# Side-chain edits in a minibinder against holo-[acyl-carrier-protein] synthase

The target is holo-[acyl-carrier-protein] synthase from Lactobacillaceae.

Target sequence: MIKGLGVDIAEIDRVRKIYGKHPKFVDKILNPDEIEVFDSLNTEKQKMTYLTGRFSSKESFTKAMGTGLGKIGFHDLSILNHPSGQPYIKTDIFDGNIQISISDTDELVITEVIIEEE

Starting binder sequence: GEWIEQKPPGFESLRIKRDGDKLYREAVLKSDNPAPIKAYKDPTIALSKAMKGVKEAKILIKSPKKTQTIFLKDGKIVEVKIQ

Backbone model:
């Protein structure tokens, strides 16, 4: 049974501007396992798309849970990739099925999280 | 199951329902701008294919001038209708 749905659209340029003014934004949004990936990316565009995707994914998860950002912090979950490239959410705050998708254009990242009860 | 609905920025409506092995997805976007439509459509298809136990899905994407309906069966697109 689908319990929640969260969708978020984030502009890469807006995240780029925030990061440019406040580089500590990365530390605010990403956990160490995500920072490891961020640091390994070869281009600024890849880094900004990644950061935007993780920010947006955490917003989508919060929306799917229905509790708002104040109850779920950015460090309560990491969005990682399987070797296939498929994203997944690593978290201790929900034990049901979590499905996530991340898509981007040159300008936007769209993320979606669906949570299901077993 | 019942419909679960959200209205994120750029959407008049975005909702999902599951009845056993059948999945229904509907989105009404505020704009015909192709970039946000594609950025929603492609991951929605991928996620619908990945949901466990889903054998059939109907994905409706409506914008002011166009309606697309995508039918999935056994993880494959079997029909696309455009109006």
């Amino acid at each position: 049974m689908i319990k929640g749905l969260g969708v978020d659209i984030a502009e890469i340029d807006r995240v780029r501007k925030i990061y440019g003014k406040h580089p500590k934004f990365v530390d605010k949004i990403l956990n160490p396992d995500e920072i490891e990936v961020f640091d390994s990316l070869n281009t600024e565009k890849q880094k900004m798309t990644y950061l935007t995707g993780r920010f947006s994914s955490k917003e989508s998860f919060t929306k799917a849970m229905g509790t708002g950002l104040g109850k779920i912090g950015f460090h309560d979950l990491s969005i990682l990739n399987h070797p296939s490239g498929q994203p997944y959410i690593k978290t201790d705050i929900f034990d049901g099925n979590i499905q996530i998708s991340i898509s981007d254009t040159d300008e936007l990242v769209i993320t979606e999280v669906i949570i299901e009860e077993e | 199951g019942e419909w679960i609905e959200q209205k994120p920025p750029g959407f008049e409506s975005l909702r999902i329902k599951r009845d056993g092995d059948k999945l229904y997805r509907e989105a009404v976007l505020k704009s015909d701008n192709p970039a946000p439509i594609k950025a929603y459509k492609d991951p929605t298809i991928a996620l619908s294919k990945a949901m466990k136990g889903v054998k059939e899905a109907k994905i409706l994407i409506k914008s002011p001038k166009k309606t697309q309906t995508i039918f999935l069966k056994d993880g494959k697109i079997v029909e696309v209708k455009i109006q």

Every structure and outcome below comes from computational prediction, not from measurement.

## 1. Q6V + F11L

Binder Gln6 lies against target Leu5 and hydrogen-bonds to its backbone, while Phe11, in a binder loop, touches target Ile9. When Q6V + F11L is applied, predicted contact with the target should persist essentially unchanged, and the starting sequence remains the working design. Val6 keeps the packing without the hydrogen bond, and Leu11 has no stable partner. Neither lost interaction appears essential.

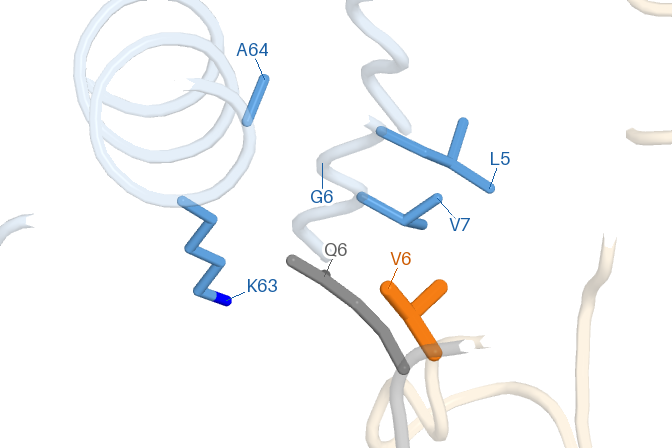
Q6V near target Leu5 and Val7, with the old side chain in gray, the new one in orange and target residues in blue. These views use one predicted model apiece and draw its polar contacts as dashes; the discussion ignores those that don't recur across predictions.

## 2. R15Q + R18E

On the binder's second strand, Arg15 grazes target Leu5, and Arg18 touches target Ile2 and forms a salt bridge with Glu116. Provided R15Q + R18E is present, the binder's predicted grip holds about level, and the pair is not kept. Gln15 loses contact. Glu18 gives up the salt bridge but reaches target Met1 and hydrogen-bonds to the Ile2 backbone, which may compensate.

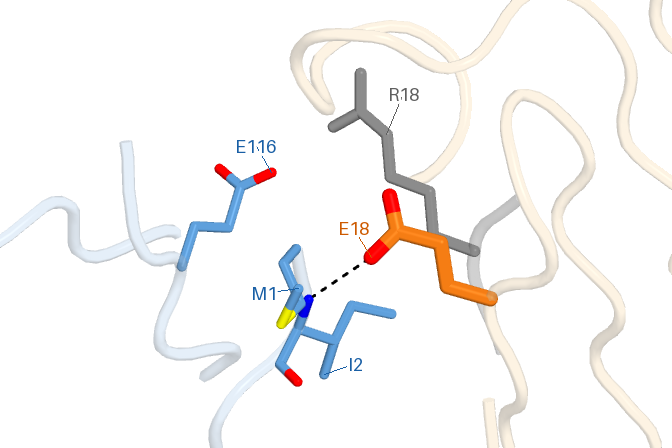
R18E beside target Met1, Ile2 and Glu116.

## 3. R15W + L23K

Binder Arg15 and Leu23, on the second and third strands, only brush target Leu5 and Ile2, respectively. Predicted binding after R15W + L23K is far weaker, and both edits are dropped. The variant cannot be placed reliably on the target. A charge at position 23 might disturb nonpolar packing, or tryptophan might be too bulky, but the effects cannot be separated.

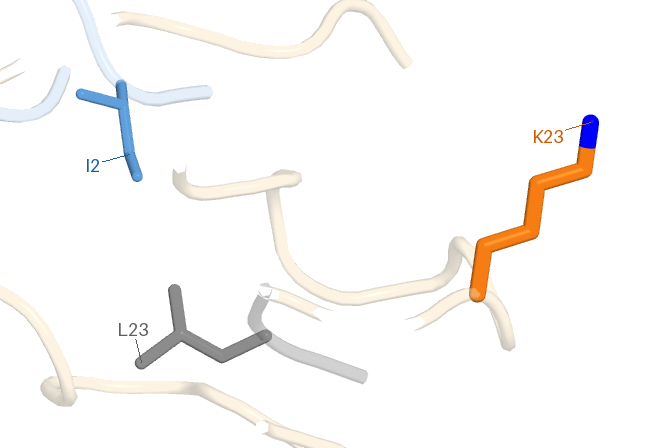
L23K near target Ile2, with the variant laid onto the working design's pose.

## 4. A39R

Ala39, in the binder's helix, lightly touches target Ser103, Thr105 and Ile110. When A39R is applied, contact with the target is expected to weaken, so alanine stays. No dependable bound arrangement emerges. A long, charged side chain plausibly fits poorly where the helix runs close to the target.

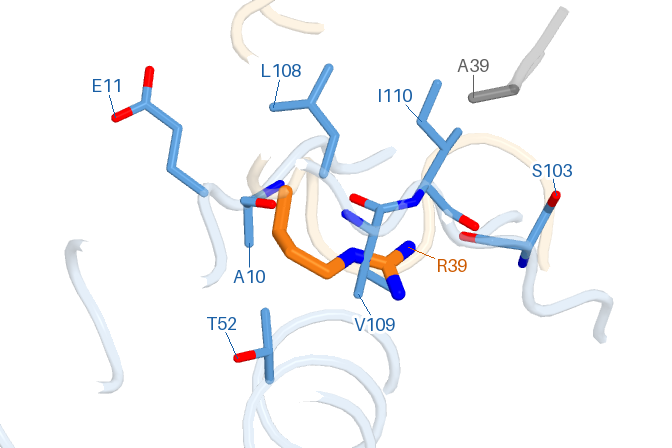
A39R near target Ser103, Leu108 and Ile110, with the variant laid onto the working design's pose.

## 5. P43V

Pro43, a turn further along the binder's helix, rests on target Ser103. Provided P43V is present, the binder's hold is predicted to tighten greatly, and the edit enters the working design. Val43 packs against target Ser101, Ile102, Ser103 and Ile110, and its backbone hydrogen-bonds to Ser101. Binder Phe11 also gains target Val7. Valine probably helps by supplying both a branched nonpolar surface and the backbone NH that proline lacks.

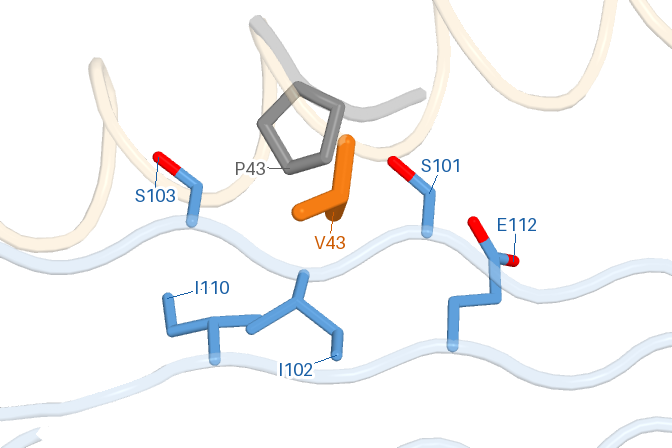
P43V among target Ser101, Ile102, Ser103 and Ile110.

## 6. Y40W

Tyr40, also in the binder's helix, leans on target Ile110. Modelled binding after Y40W is weaker, and tyrosine is retained. Trp40 still meets Ile110, and binder Val43 adds target Glu112, but binder Phe11 loses target Val7. The larger ring may shift the neighboring packing without finding a new partner of its own.

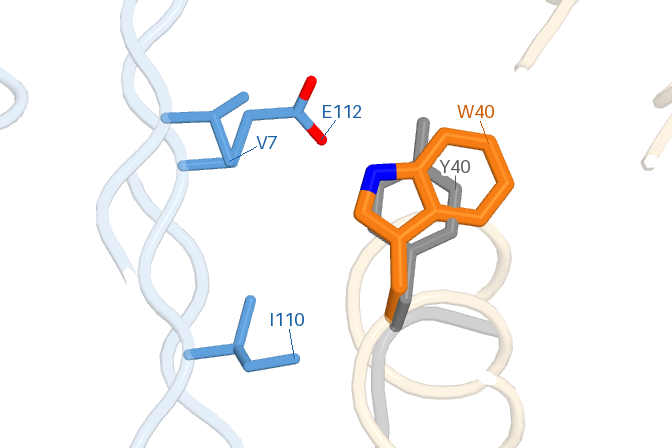
Y40W beside target Val7, Ile110 and Glu112.

## 7. I16V

Ile16, on the binder's second strand, sits against a nonpolar patch formed by target Ile2, Leu5 and Ile114. When I16V is applied, predicted contact should strengthen, and the edit is carried forward. Val16 loses Ile114, while binder Leu47 gains target Val113 and binder Met51 gains target Gln99 and Glu116. The shorter side chain may let the binder settle differently, although contacts with target Lys3 and Leu108 also disappear.

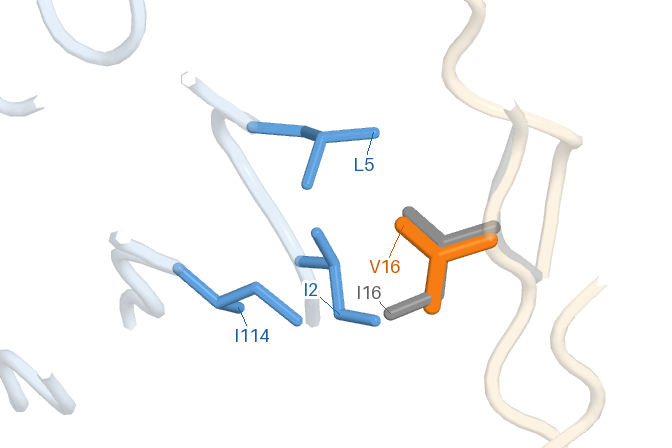
I16V against target Ile2, Leu5 and Ile114.

## 8. P36L + T44V

In the binder's helix, Pro36 has no lasting target contact and Thr44 skims target Glu112. Provided P36L + T44V is present, the binder's hold is expected to tighten, and both edits join the working design. Leu36 meets target Ile9 and Leu108, whereas Val44 still only skims Glu112. Binder Ala35 gains target Thr105, and binder Tyr40 now hydrogen-bonds to Glu112. The added nonpolar packing is a plausible cause, but neither edit is tested alone.

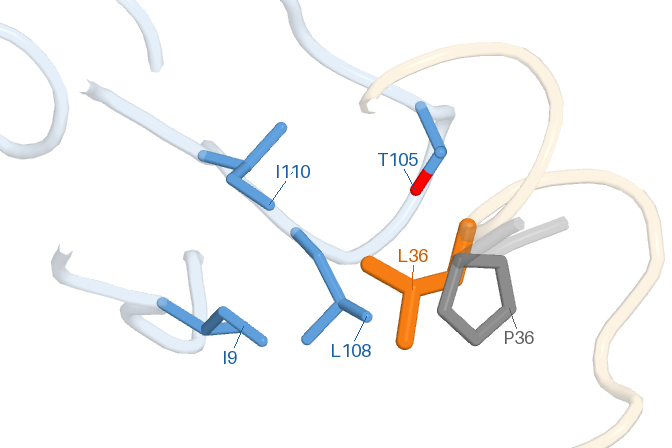
P36L near target Ile9, Thr105, Leu108 and Ile110.

## 9. L36M + V43S

Binder Leu36 covers target Ile9 and Leu108, and binder Val43 covers target Ser101 through Ser103 and Ile110. Computed binding after L36M + V43S is weaker, so the pair is set aside. Met36 makes only glancing contacts. Ser43 hydrogen-bonds to Ser101 but lacks valine's packing, and binder Tyr40 loses its bond to target Glu112. Reduced nonpolar contact probably matters, though this step alone cannot assign the loss to either edit.

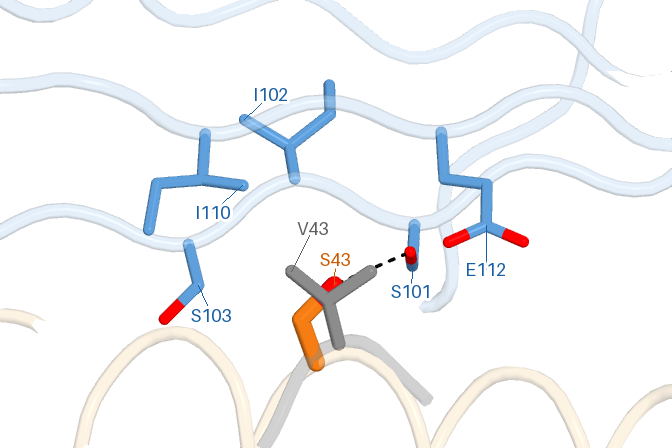
V43S among target Ser101, Ile102, Ser103 and Ile110.

## 10. V16I

Binder Val16 touches target Ile2 and Leu5, and this edit restores the starting residue. When V16I is applied, modelled contact should stay about the same, and valine remains. Ile16 regains target Ile114 without evident benefit. The advantage of valine in step 7 therefore seems to depend on the rest of the binder, whose helix has since changed.

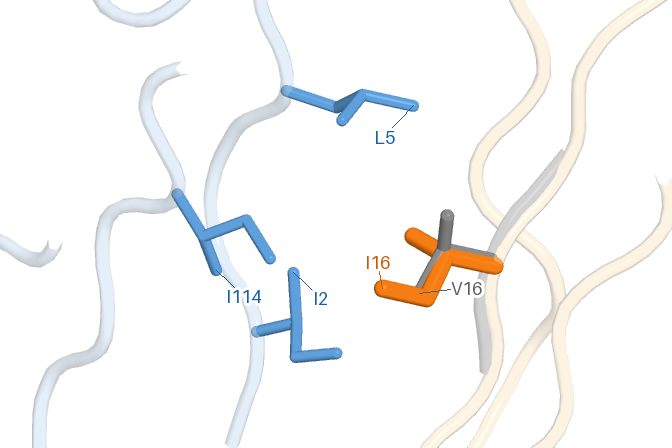
V16I against target Ile2, Leu5 and Ile114.

## 11. V16L

Leucine next replaces binder Val16 over target Ile2 and Leu5. Provided V16L is present, the binder's grip is predicted to hold, and the working design is unchanged. Leu16 keeps both contacts and, like isoleucine, reaches target Ile114. In this background the patch appears to accept any of these aliphatic side chains.

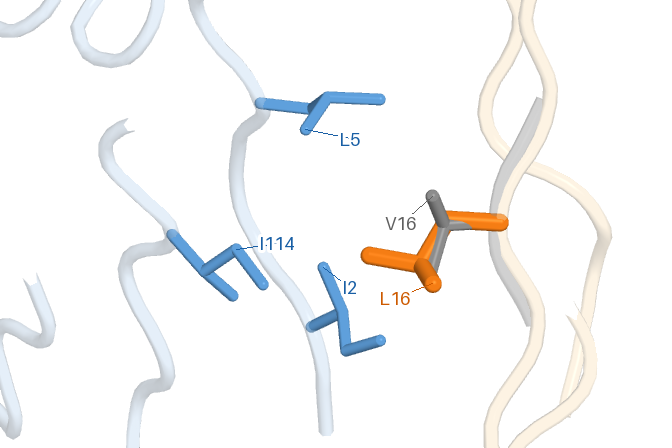
V16L against target Ile2, Leu5 and Ile114.

## 12. F11M + A50Y

Binder Phe11 rests on target Val7, and Ala50 in the binder's helix just reaches target Gln86 and Gln99. Predicted binding after F11M + A50Y is about the same, and neither edit is kept. Tyr50 packs against target Gln86, Pro87 and Ser101, but Met11 only grazes Val7 and binder Leu36 loses target Ile9. The gains and losses may cancel, or both may be minor.

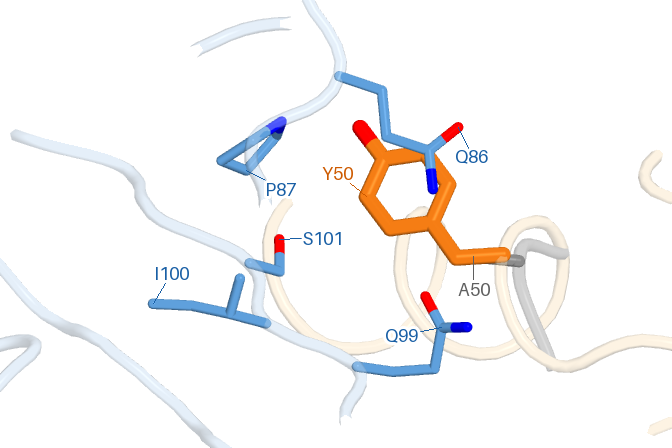
A50Y near target Gln86, Pro87, Gln99 and Ser101.

## 13. V43P

Binder Val43, which bonds through its backbone to target Ser101 and packs along that strand and against Ile110, reverts to proline. When V43P is applied, contact is predicted to weaken sharply, so valine stays. Pro43 retains only target Ser103, and binder Phe11, Leu14 and Ala35 lose packing contacts. This mirrors step 5 and supports the inference that the position needs a free backbone NH, broader packing or both.

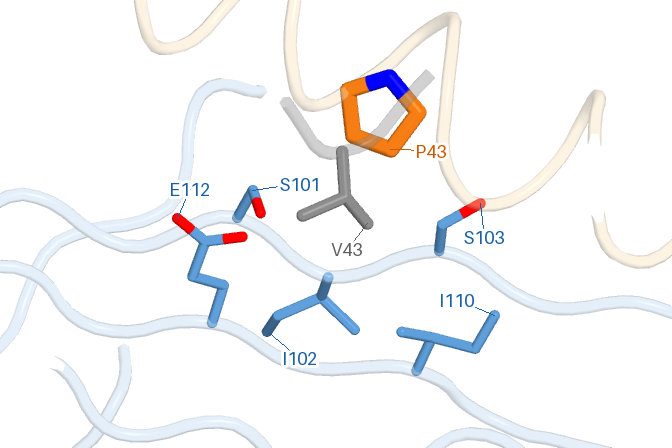
V43P among target Ser101, Ile102, Ser103 and Ile110.

## 14. L36F + K52H

Binder Leu36 lies on target Ile9 and Leu108, while Lys52, in a binder loop, has no consistent partner. Provided L36F + K52H is present, the modelled hold stays roughly level, and the pair is not adopted. Phe36 keeps Ile9 and exchanges Leu108 for target Ile110, and His52 remains unengaged. This nonpolar surface seems to accommodate an aromatic ring about as well as leucine.

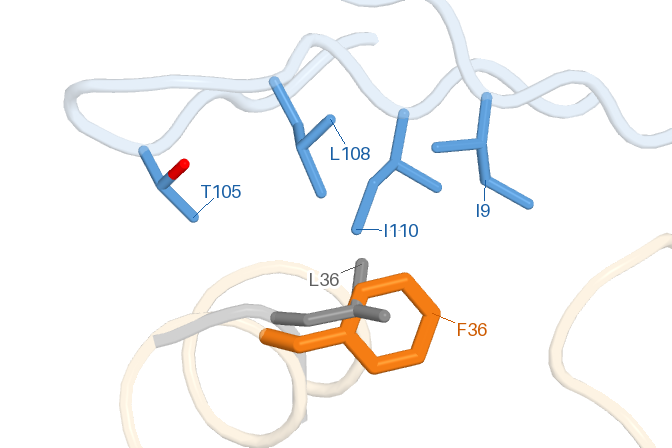
L36F near target Ile9, Leu108 and Ile110.

## 15. F11N + M51F

Both positions lie in binder loops, Phe11 against target Val7 and Met51 against target Ile2, Gln99, Ile114 and Glu116. Computed binding after F11N + M51F is far weaker, and the edits are discarded. Asn11 has no stable contact and Phe51 loses Gln99. Binder Leu14, Leu36 and Tyr40 also lose interactions with target Leu5, Ile9 and Glu112, respectively. A polar residue at 11, a rigid ring replacing flexible methionine, or the combination could unsettle the interface.

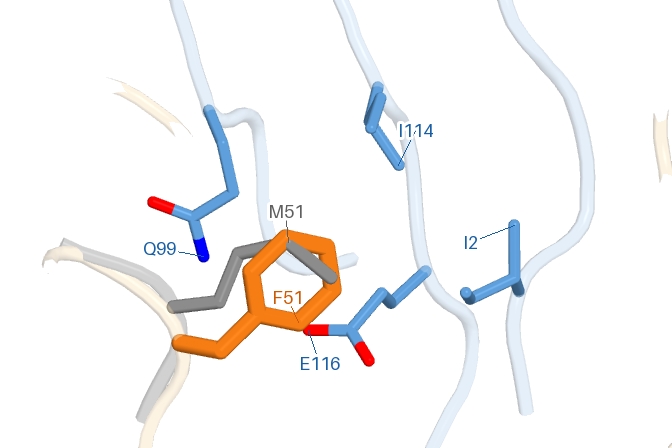
M51F among target Ile2, Gln99, Ile114 and Glu116.

## 16. D42R

Asp42, in the binder's helix, makes marginal contact with target Ser101 and Ser103. When D42R is applied, predicted contact should persist at about the same strength, and aspartate remains. Arg42 hydrogen-bonds to Ser103 and to the backbone of target Asp104. These bonds may only repay the cost of displacing water and ordering a long side chain.

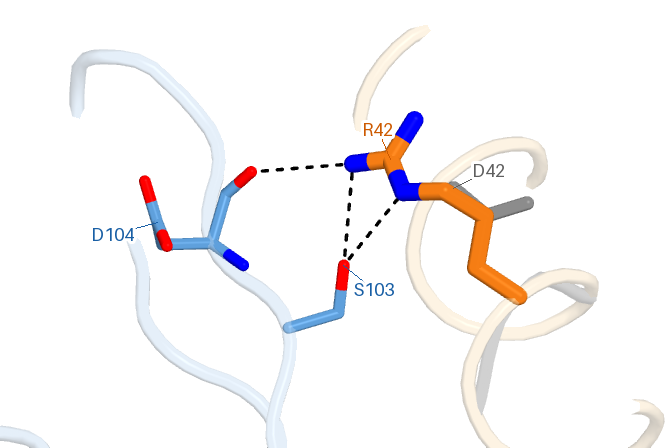
D42R beside target Ser103 and Asp104.

## 17. Y40W

This edit recurs with binder Tyr40 now hydrogen-bonded to target Glu112 as well as touching Ile110. Provided Y40W is present, the binder's hold is expected to loosen, and tyrosine is kept. Trp40 packs against target Val7, Ile110 and Glu112 without the hydrogen bond, while binder Phe11 loses Val7 and binder Leu36 loses target Ile9. Tryptophan also fares worse in step 6, before that bond forms, so crowding is the likelier shared cause.

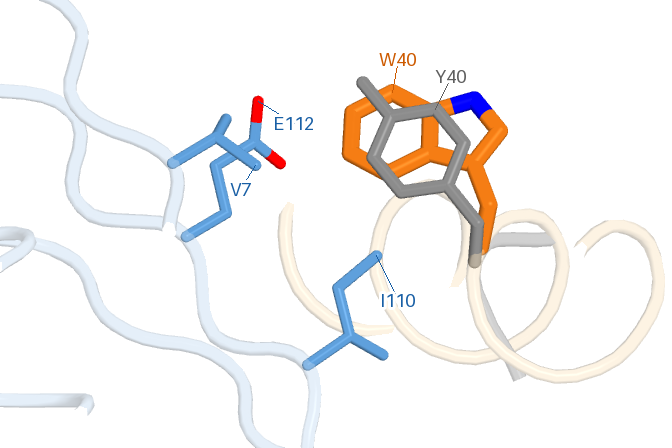
Y40W beside target Val7, Ile110 and Glu112.

## 18. L36M

Binder Leu36, in contact with target Ile9 and Leu108, becomes methionine with no accompanying edit. Predicted binding after L36M is about the same, and leucine stays. Met36 only brushes target Ile9, Thr105, Leu108 and Ile110, so close packing here seems dispensable, and the gain in step 8 may owe something to removing proline or to T44V. The result also points to V43S as the main cause of the loss in step 9.

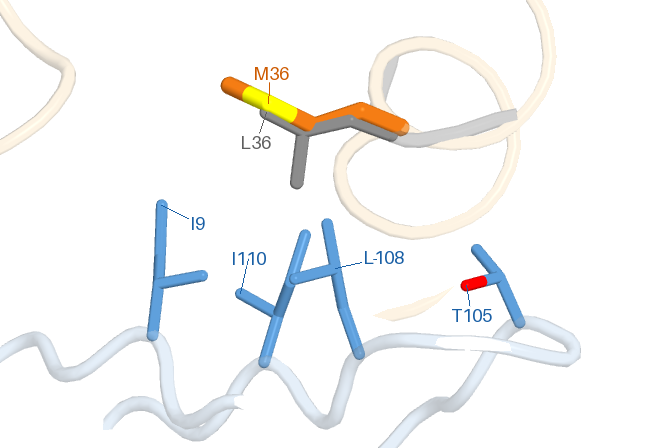
L36M near target Ile9, Thr105, Leu108 and Ile110.

## The final design and what the predictions favor

The best design overall is the working design from step 8, which carries I16V + P36L + P43V + T44V. It is predicted to bind far better than the starting design, and its interface is modelled with confidence.

Final binder sequence: GEWIEQKPPGFESLRVKRDGDKLYREAVLKSDNPALIKAYKDVVIALSKAMKGVKEAKILIKSPKKTQTIFLKDGKIVEVKIQ

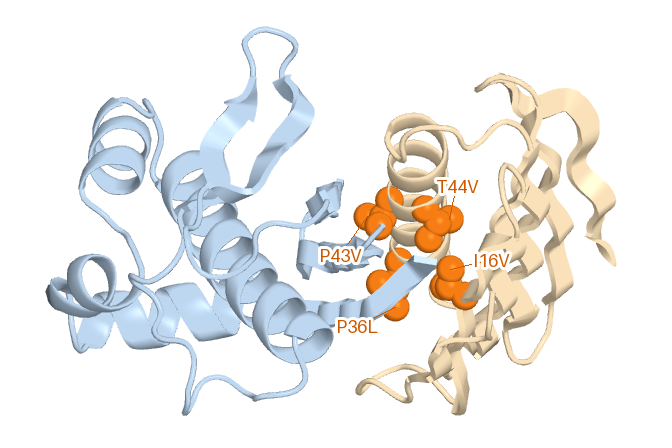
The whole final complex, with the target in pale blue, the binder in pale orange and the side chains that differ from the start as orange spheres.

The predictions favor a binder that covers the target's strands with mostly nonpolar side chains of moderate size. Binder position 43 shows the clearest preference: valine, which packs along target Ser101 through Ser103 and Ile110 and offers a backbone hydrogen bond. Tyrosine suits position 40, against target Ile110 and Glu112, and alanine suits position 39. Position 36 accepts leucine, methionine or apparently phenylalanine near target Ile9, and position 16 accepts valine, isoleucine or leucine over target Ile2 and Leu5.

Binder Ile4, Pro8, Phe11 and Leu14 cover the target's N-terminal strand, and binder Leu47 and Met51 pack around target Gln99. Binder Arg18 and Arg25 form salt bridges with target Glu116 and Glu112, respectively, although the first appears replaceable. Extra hydrogen bonds from position 42 bring no clear predicted gain.

In the binder, the predictions disfavor proline and probably serine at 43, tryptophan at 40 and arginine at 39. They also weigh strongly against R15W + L23K and F11N + M51F, where the individual contributions remain unresolved.